# Nanobody variants against a TusE/DsrC/DsvC sulfur relay protein

The target was a TusE/DsrC/DsvC family sulfur relay protein from *Thermanaerosceptrum fracticalcis*. Its site was largely helical, mixing aromatic and acidic side chains. All structures and outcomes here were computed rather than measured, and may not reflect real binding.

Target sequence: MAMARMDREGYLVDWSEWDEEVAQVLARDEGIEHLTEKHWLVISFIRNYYEDFQQIPSLRKICTHTGLNTLEIYRLFPSGPVRGPCRIAGLSSLSGC

Starting nanobody: QVQLQESGGGLVQAGGSLRLSCAASGHGFSRYAIGWFRQAPGKEREFVGAIRVVIGTTSYADSVKDRFTISRDNAKNTVYLEMNNLKPEDTAVYYCAALGLRSSGLSSPSAYDYWGQGTQVTVSS

Structure prediction before any mutation:
Amino acid sequence: MAMARMDREGYLVDWSEWDEEVAQVLARDEGIEHLTEKHWLVISFIRNYYEDFQQIPSLRKICTHTGLNTLEIYRLFPSGPVRGPCRIAGLSSLSGC
Amino acid sequence: QVQLQESGGGLVQAGGSLRLSCAASGHGFSRYAIGWFRQAPGKEREFVGAIRVVIGTTSYADSVKDRFTISRDNAKNTVYLEMNNLKPEDTAVYYCAALGLRSSGLSSPSAYDYWGQGTQVTVSS
């Protein structure tokens, strides 16, 4: 199997290599043992938003579209409510993570 | 994985309206975009429009933009294609399809992983 490439900071190098297995690998590196459906709502929103707008959504937009409040998102993503799910979605610091 | 079933096709006179349904079964429906495609006899499959289930954004082919509307009912795992002011050239088999999170190209049939069986729409003059 081909392994997805990560840069020195642990971000996915090639967006096209992302899949749900890569997402789970990144999640475990972030201290998330298993991605739940609530995790997937946030990750899905970020990927869809970036595909449509080439920008990372604000925390407010994430809350509005997922139906999750800010406290829930902080609990889901230990490294930060935007940075964590942004990295797991396959985006990098160059994309604004 | 997701399984898709279209319904609501039929015969309608030009200028009329019809609503198609795309019912999804399986897990992770919200992780998909749902695209509508159509295929007339002897022609290639043509993009009609799509909706990203989570974010709710829609896009449409220019030929249908002001006449067709895509909506969703997430409680029923269903996407709708509302077709208004139908023309004979809208006659085709209509398919719904699902695009996963790893794929891009909302208007490209080859990007879609799962397909329904199709429903016939016939517009008479």
């Amino acid at each position: 199997m081909a392994m997805a490439r990560m840069d020195r900071e642990g971000y996915l190098v090639d967006w096209s290599e992302w899949d749900e297995e890569v997402a789970q690998v990144l999640a475990r590196d972030e201290g998330i043992e298993h991605l739940t459906e609530k995790h997937w709502l946030v990750i899905s929103f970020i990927r869809n938003y970036y595909e449509d707008f080439q920008q990372i959504p604000s925390l407010r937009k994430i809350c509005t579209h997922t139906g999750l409040n800010t406290l829930e998102i902080y609990r889901l993503f230990p490294s930060g409510p935007v940075r964590g799910p942004c990295r797991i979605a396959g985006l990098s610091s160059l994309s604004g993570c | 994985q997701v399984q898709l079933q279209e319904s609501g096709g039929g015969l309608v006179q030009a200028g009329g309206s019809l609503r198609l349904s795309c019912a999804a079964s399986g897990h992770g429906f919200s992780r998909y975009a749902i695209g509508w495609f159509r295929q007339a006899p002897g022609k290639e499959r043509e993009f009609v429009g799509a909706i990203r289930v989570v974010i709710g954004t829609t896009s449409y082919a220019d030929s249908v933009k002001d006449r067709f509307t895509i909506s969703r009912d997430n409680a029923k795992n269903t996407v709708y294609l509302e077709m208004n002011n139908l023309k004979p050239e809208d006659t085709a088999v209509y398919y719904c399809a699902a695009l996963g999170l790893r794929s891009s190209g909302l208007s490209s049939p080859s990007a879609y992983d799962y397909w329904g069986q199709g429903t016939q729409v016939t517009v008479s003059s």

Numbering is sequential along each chain, with no antibody scheme applied. Every mutation was made in the nanobody, and each variant was built on and compared with the running best.

## CDR2 and the acidic pair

Mutating arginine 52 to lysine in CDR2 was predicted to help binding. The arginine had rested against the target's Asn48, Glu51 and Asp52, forming a salt bridge only with Asp52. Lysine stayed against Asn48 and bridged both acids, which probably outweighed the loss of packing between the nanobody's Leu101 and the target's Arg47. This variant became the running best.

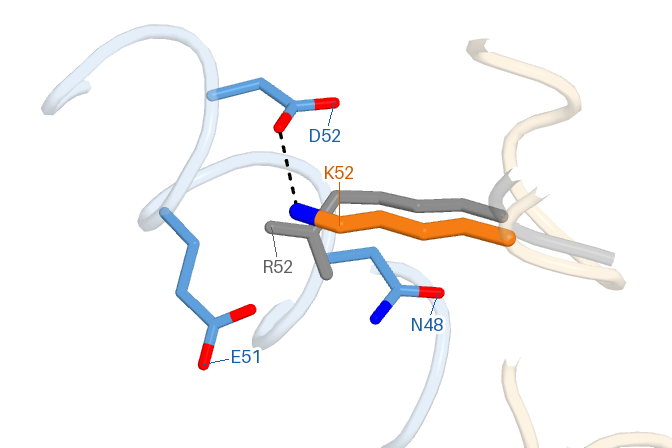
Arginine 52 to lysine, with the old side chain gray, the new one orange and target Asn48, Glu51 and Asp52 blue. Only one of the repeated predictions is pictured each time, with dashes for its possible hydrogen bonds; the text follows the consensus of the predictions, so the two can differ.

## CDR3 and CDR1 around the tryptophans

For leucine 101 to phenylalanine in CDR3, the predicted consequence was a large loss. Leucine had packed against the target's Trp18, Trp40 and Ser44. The ring kept those partners and reached Glu20, while the nanobody's Gly28 backbone gained a hydrogen bond to target Glu37. These contacts did not explain the decline.

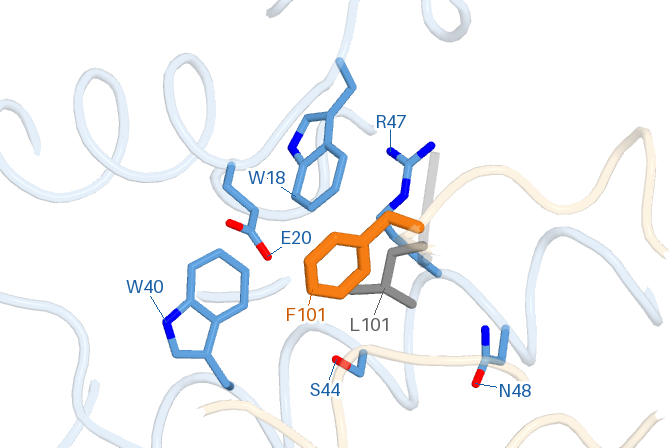
Leucine 101 to phenylalanine, among target Trp18, Glu20, Trp40 and Ser44.

According to the model, arginine 31 to glycine in CDR1, together with leucine 101 to arginine, decreased binding. Arg31 had lain against target Trp40 and formed salt bridges with Glu20 and Glu37, all of which glycine gave up. Arg101 took over those bridges and made a backbone hydrogen bond with Glu20, but left Ser44. New contacts elsewhere, including nanobody Ser30 with target Glu37, did not compensate. Moving the charge apparently could not replace the original arrangement.

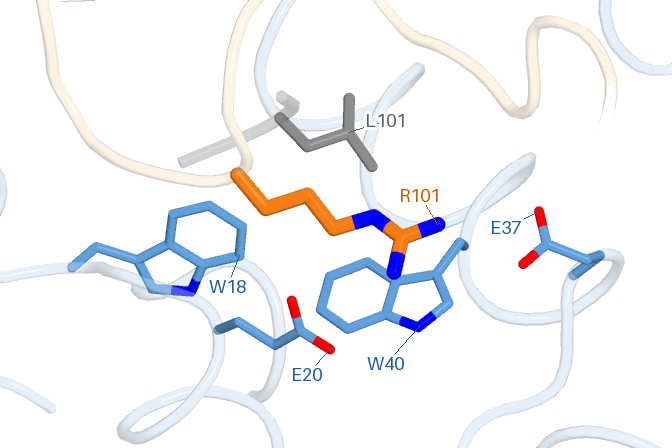
Leucine 101 to arginine near target Trp18, Glu20, Glu37 and Trp40, with the old binder laid onto the new pose.

Serine 30 to threonine with leucine 101 to tyrosine seemed, in the prediction, to hurt binding badly. No reliable complex emerged. Ser30 had only grazed the target, so suspicion fell on the ring at 101, as with phenylalanine, although the mutations were not separated.

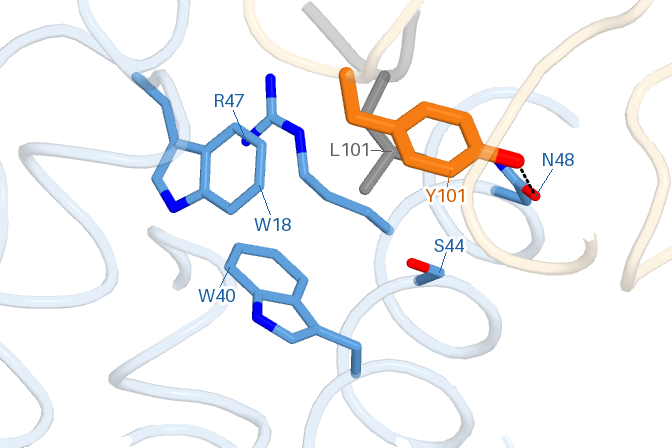
Leucine 101 to tyrosine, beside target Trp18, Trp40 and Ser44.

Arginine 31 to valine plus arginine 102 to tryptophan brought a large computed loss. The model could not place this variant with confidence. Arg102 had merely brushed target Trp18, Asp19 and Arg47, whereas valine removed the charge facing Glu20 and Glu37, making position 31 the likelier cause.

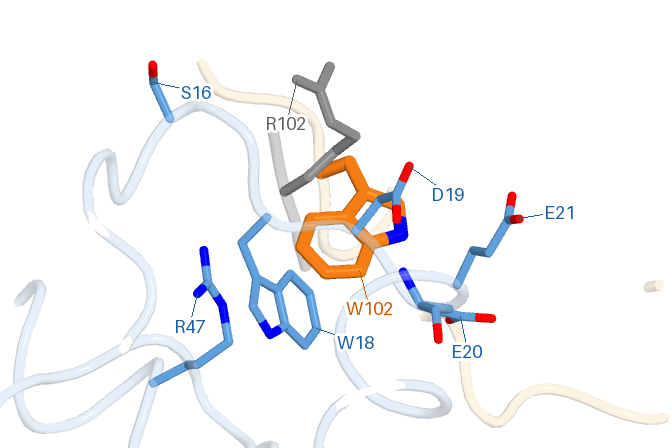
Arginine 102 to tryptophan near target Trp18, Asp19 and Arg47, with the variant laid onto the earlier pose.

## The edge of CDR2

In the model, threonine 57 to serine left binding about the same. Serine kept the hydrogen bond to target Asp52 but no longer packed against it, and the nanobody's Arg102 settled against target Trp18. The hydroxyl appeared to be enough without the methyl group. The running best was unchanged.

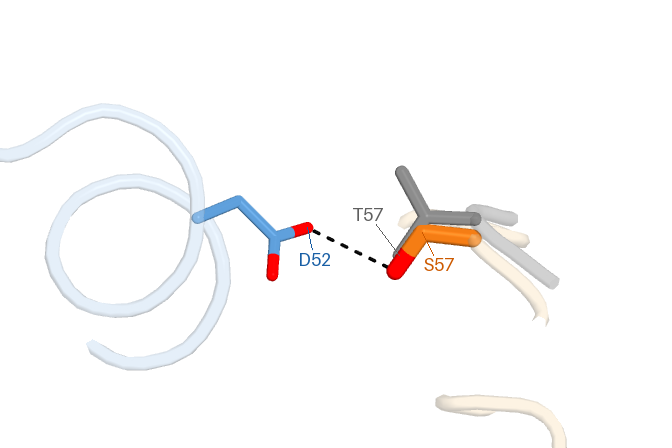
Threonine 57 to serine, next to target Asp52.

## Across the charged and nonpolar patches

Combining serine 30 to leucine, arginine 31 to phenylalanine, lysine 52 to arginine and arginine 102 to leucine was predicted to hurt binding severely. The docking was too uncertain to read contacts from. Removing positive charge and undoing the lysine could both have counted on this acidic surface.

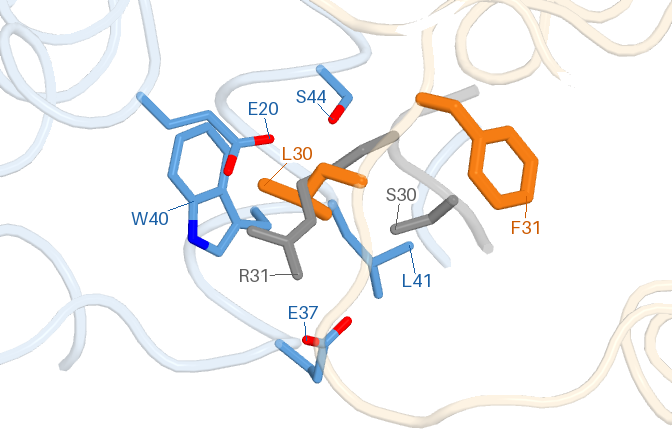
Serine 30 to leucine and arginine 31 to phenylalanine near target Glu20, Glu37, Trp40 and Leu41, laid onto the earlier pose.

For serine 30 to threonine, arginine 31 to asparagine, lysine 52 to glutamate and isoleucine 55 to valine, the expected result was a steep loss. No dependable pose was found. Glutamate would probably repel the target's Glu51 and Asp52, asparagine could not form salt bridges, and valine shortened a side chain that had packed against target Phe45, Asn48 and Tyr49. Any of these could have contributed.

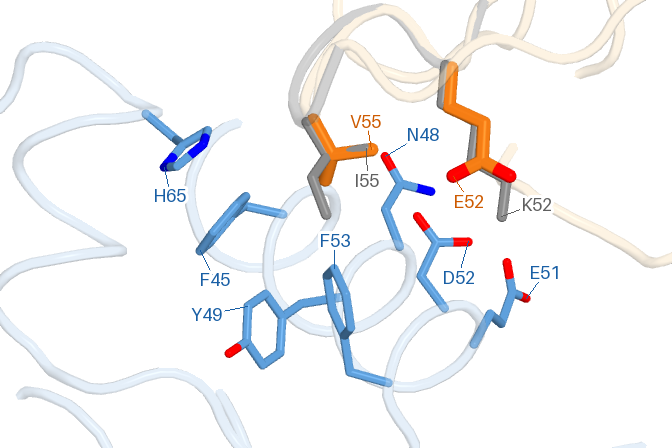
Isoleucine 55 to valine and lysine 52 to glutamate near target Phe45, Tyr49, Glu51 and Asp52, laid onto the earlier pose.

According to the model, leucine 101 to valine greatly decreased binding. This mutation alone left the complex without a trustworthy pose. Valine is also nonpolar, but shorter and branched nearer the backbone. Since the larger phenylalanine had also fared poorly, the space by target Trp18 and Trp40 seemed to require leucine's particular shape.

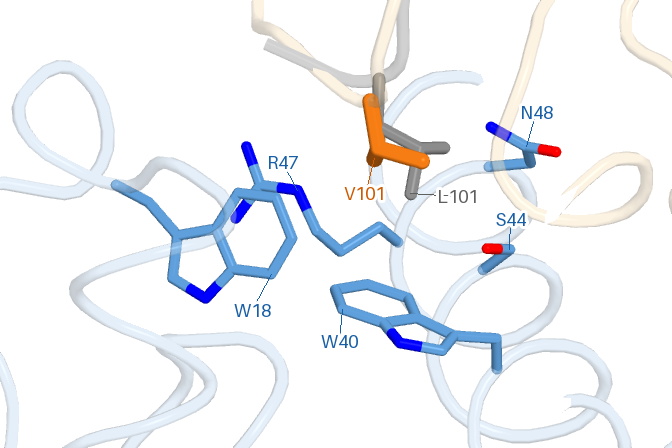
Leucine 101 to valine, beside target Trp18, Trp40 and Ser44.

Arginine 31 to serine with arginine 102 to serine was predicted to hurt binding considerably. The nanobody again had no convincing placement. Serine at 31 offered neither charge for the target's Glu20 and Glu37 nor a long chain for Trp40, though a contribution from position 102 could not be excluded.

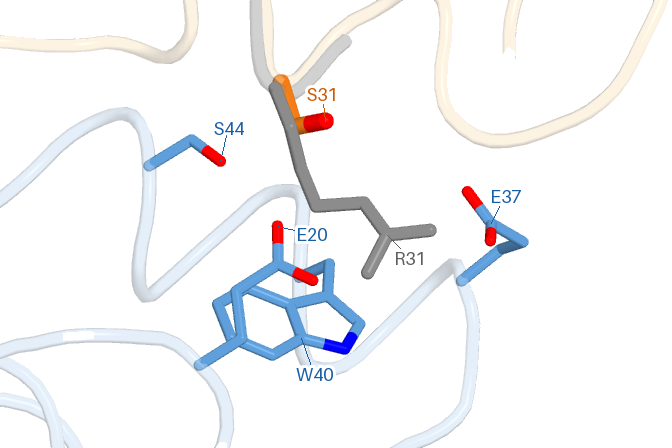
Arginine 31 to serine near target Glu20, Glu37 and Trp40, laid onto the earlier pose.

## CDR1 along the Glu37–Leu41 helix

For serine 30 to tyrosine, lysine 52 to arginine, threonine 57 to serine and proline 109 to serine, the computed outcome was a loss. Tyr30 packed against target Trp40 and Leu41 and hydrogen-bonded to Glu37's side chain and backbone. Ser57 kept its bond to target Asp52, and CDR3 position 109 stayed clear of the interface. Arg52, however, lost the salt bridge to target Glu51, which may have masked any benefit from the ring.

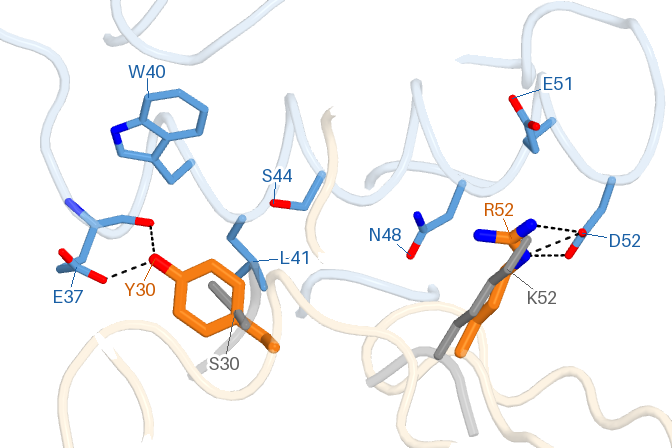
Lysine 52 to arginine and serine 30 to tyrosine, with target Glu37, Trp40, Leu41, Glu51 and Asp52.

In the model, serine 30 to phenylalanine, threonine 57 to serine, serine 104 to arginine and alanine 111 to glutamate together increased binding. Phe30 packed against target Glu37, Trp40 and Leu41, covering surface that serine had scarcely reached. Ser57 kept its hydrogen bond. In CDR3, Arg104 came lightly against target Glu51, and Glu111 made no lasting contact. The ring was a plausible contributor, but was not tested alone. All these mutations entered the running best.

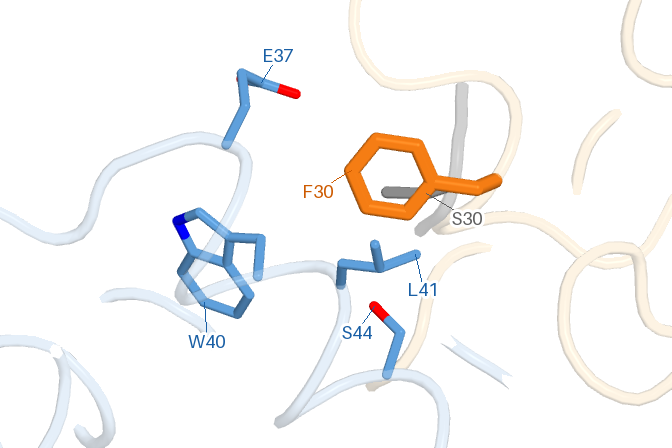
Serine 30 to phenylalanine, beside target Glu37, Trp40, Leu41 and Ser44.

Arginine 31 to lysine seemed neutral for predicted binding. Lysine retained the salt bridge to target Glu20 and the packing on Trp40, while losing the bridge to Glu37. That bridge therefore looked dispensable in this background. The variant was not kept.

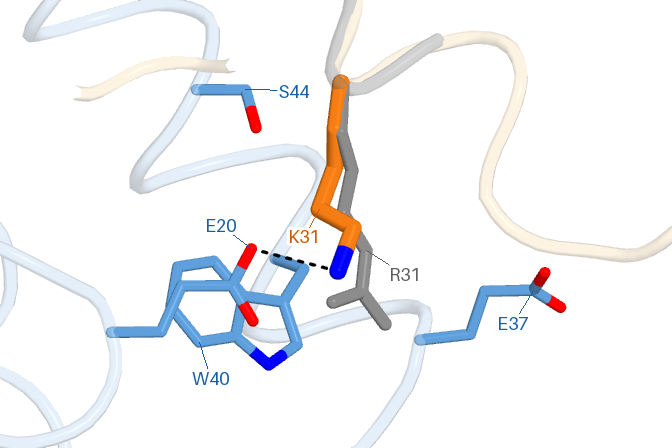
Arginine 31 to lysine, with target Glu20, Glu37 and Trp40.

Arginine 31 to lysine combined with glycine 105 to aspartate in CDR3 gave a predicted gain. Lys31 again bridged target Glu20 rather than Glu37, and packed against Glu20 and Trp40. Because lysine alone had been neutral, the gain pointed to Asp105, although it made no persistent target contact. Replacing a flexible glycine may have steadied the loop, since the nanobody's Ser103 now met target Ser16. This variant became the running best.

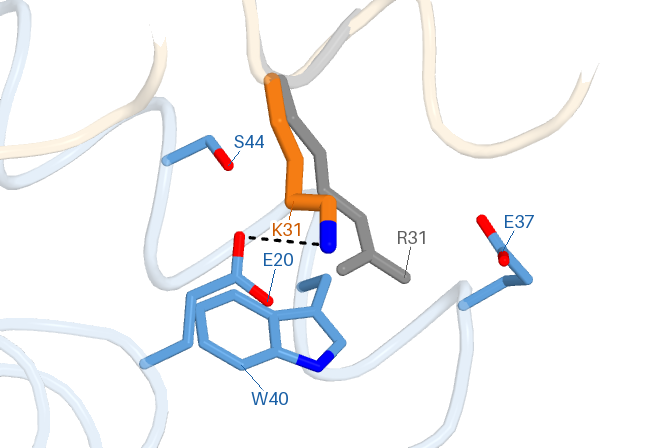
Arginine 31 to lysine in the variant with Asp105, near target Glu20, Glu37 and Trp40.

## Contacts spanning the loops

According to the model, lysine 52 to arginine with leucine 101 to arginine sharply decreased binding. No credible complex was obtained. The pair undid the earlier gain at 52 and put a charge where leucine now packed against target Trp18, Trp40, Ser44 and Arg47, possibly repelling the last.

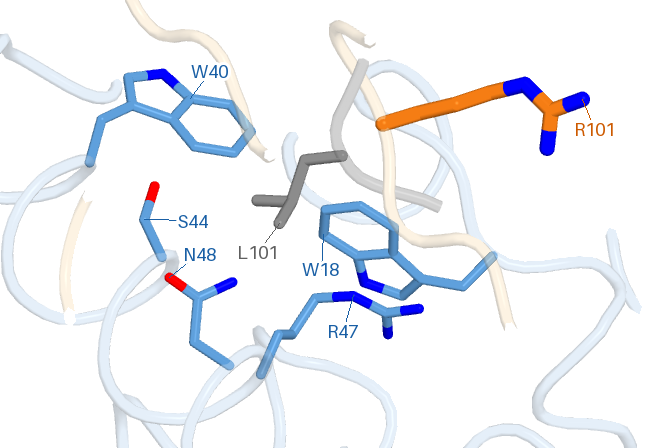
Leucine 101 to arginine near target Trp18, Trp40 and Arg47, laid onto the earlier pose.

Phenylalanine 30 to isoleucine, lysine 31 to asparagine, valine 54 to tryptophan and arginine 104 to histidine were together predicted to hurt binding badly. The pose was unresolved. Lys31 had bridged target Glu20, and Arg104 by now bridged Glu51, roles their replacements were unlikely to fill. Tryptophan may also have crowded target Phe45, which Val54 had touched.

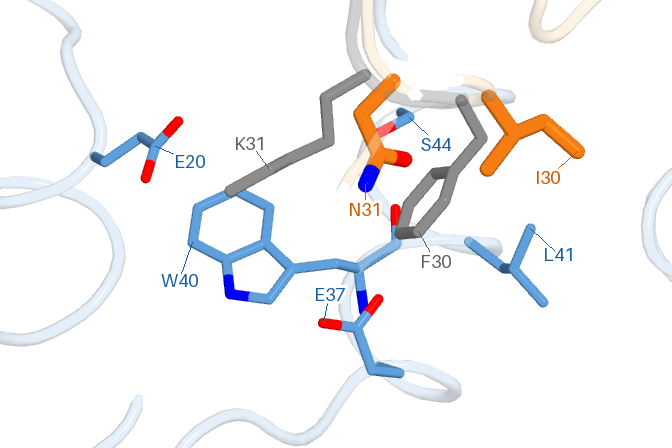
Lysine 31 to asparagine and phenylalanine 30 to isoleucine near target Glu20, Glu37, Trp40 and Leu41, laid onto the earlier pose.

For phenylalanine 30 to tryptophan, isoleucine 55 to alanine, serine 57 to threonine and leucine 101 to threonine, the modelled consequence was a large loss. No placement was reliable. Alanine probably gave up the packing on target Phe45 and Tyr49, and threonine at 101 resembled the poorly tolerated valine in shape. The tryptophan could not be judged separately.

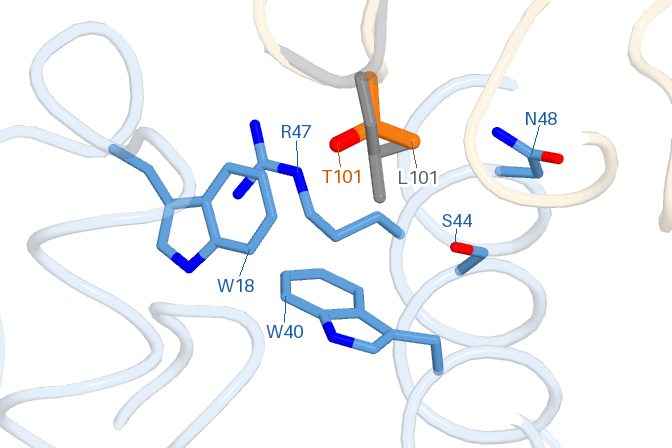
Leucine 101 to threonine, beside target Trp18, Trp40, Ser44 and Arg47.

## The resulting interface

The best design overall added Phe30, Lys31, Lys52, Ser57, Arg104, Asp105 and Glu111 to the starting framework and loops. It was predicted to bind far better than the start, with a confidently modelled interface.

Final nanobody: QVQLQESGGGLVQAGGSLRLSCAASGHGFFKYAIGWFRQAPGKEREFVGAIKVVIGSTSYADSVKDRFTISRDNAKNTVYLEMNNLKPEDTAVYYCAALGLRSRDLSSPSEYDYWGQGTQVTVSS

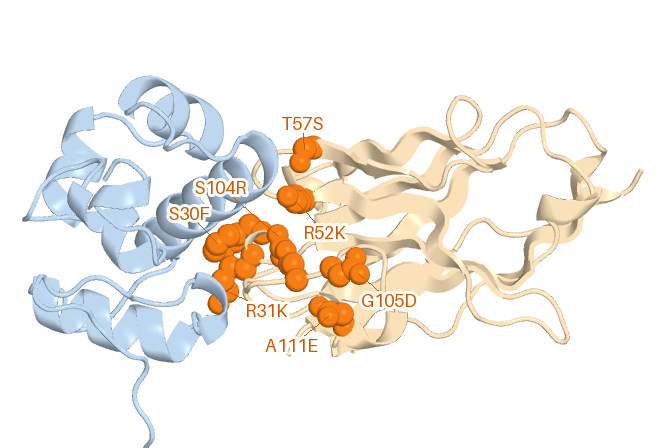
The final complex, with the target pale blue, the nanobody pale orange and side chains differing from the start as orange spheres.

The predictions favored nonpolar packing flanked by positive charges. Nanobody position 101 needed leucine against the target's Trp18 and Trp40. Position 31 suited lysine or arginine, reaching target Glu20 and lying along Trp40, while position 52 favored lysine bridging Glu51 and Asp52. A small hydroxyl side chain at 57 served target Asp52, and Val54 and Ile55 covered the patch around target Phe45.

Phe30 over the target's Trp40 and Leu41, Arg104 near its Glu51, and Asp105 within CDR3 were also favored, though each arrived with other mutations. The predictions argued against rings or shorter side chains at 101 and, from combined variants only, against an uncharged residue at 31 or an acid at 52.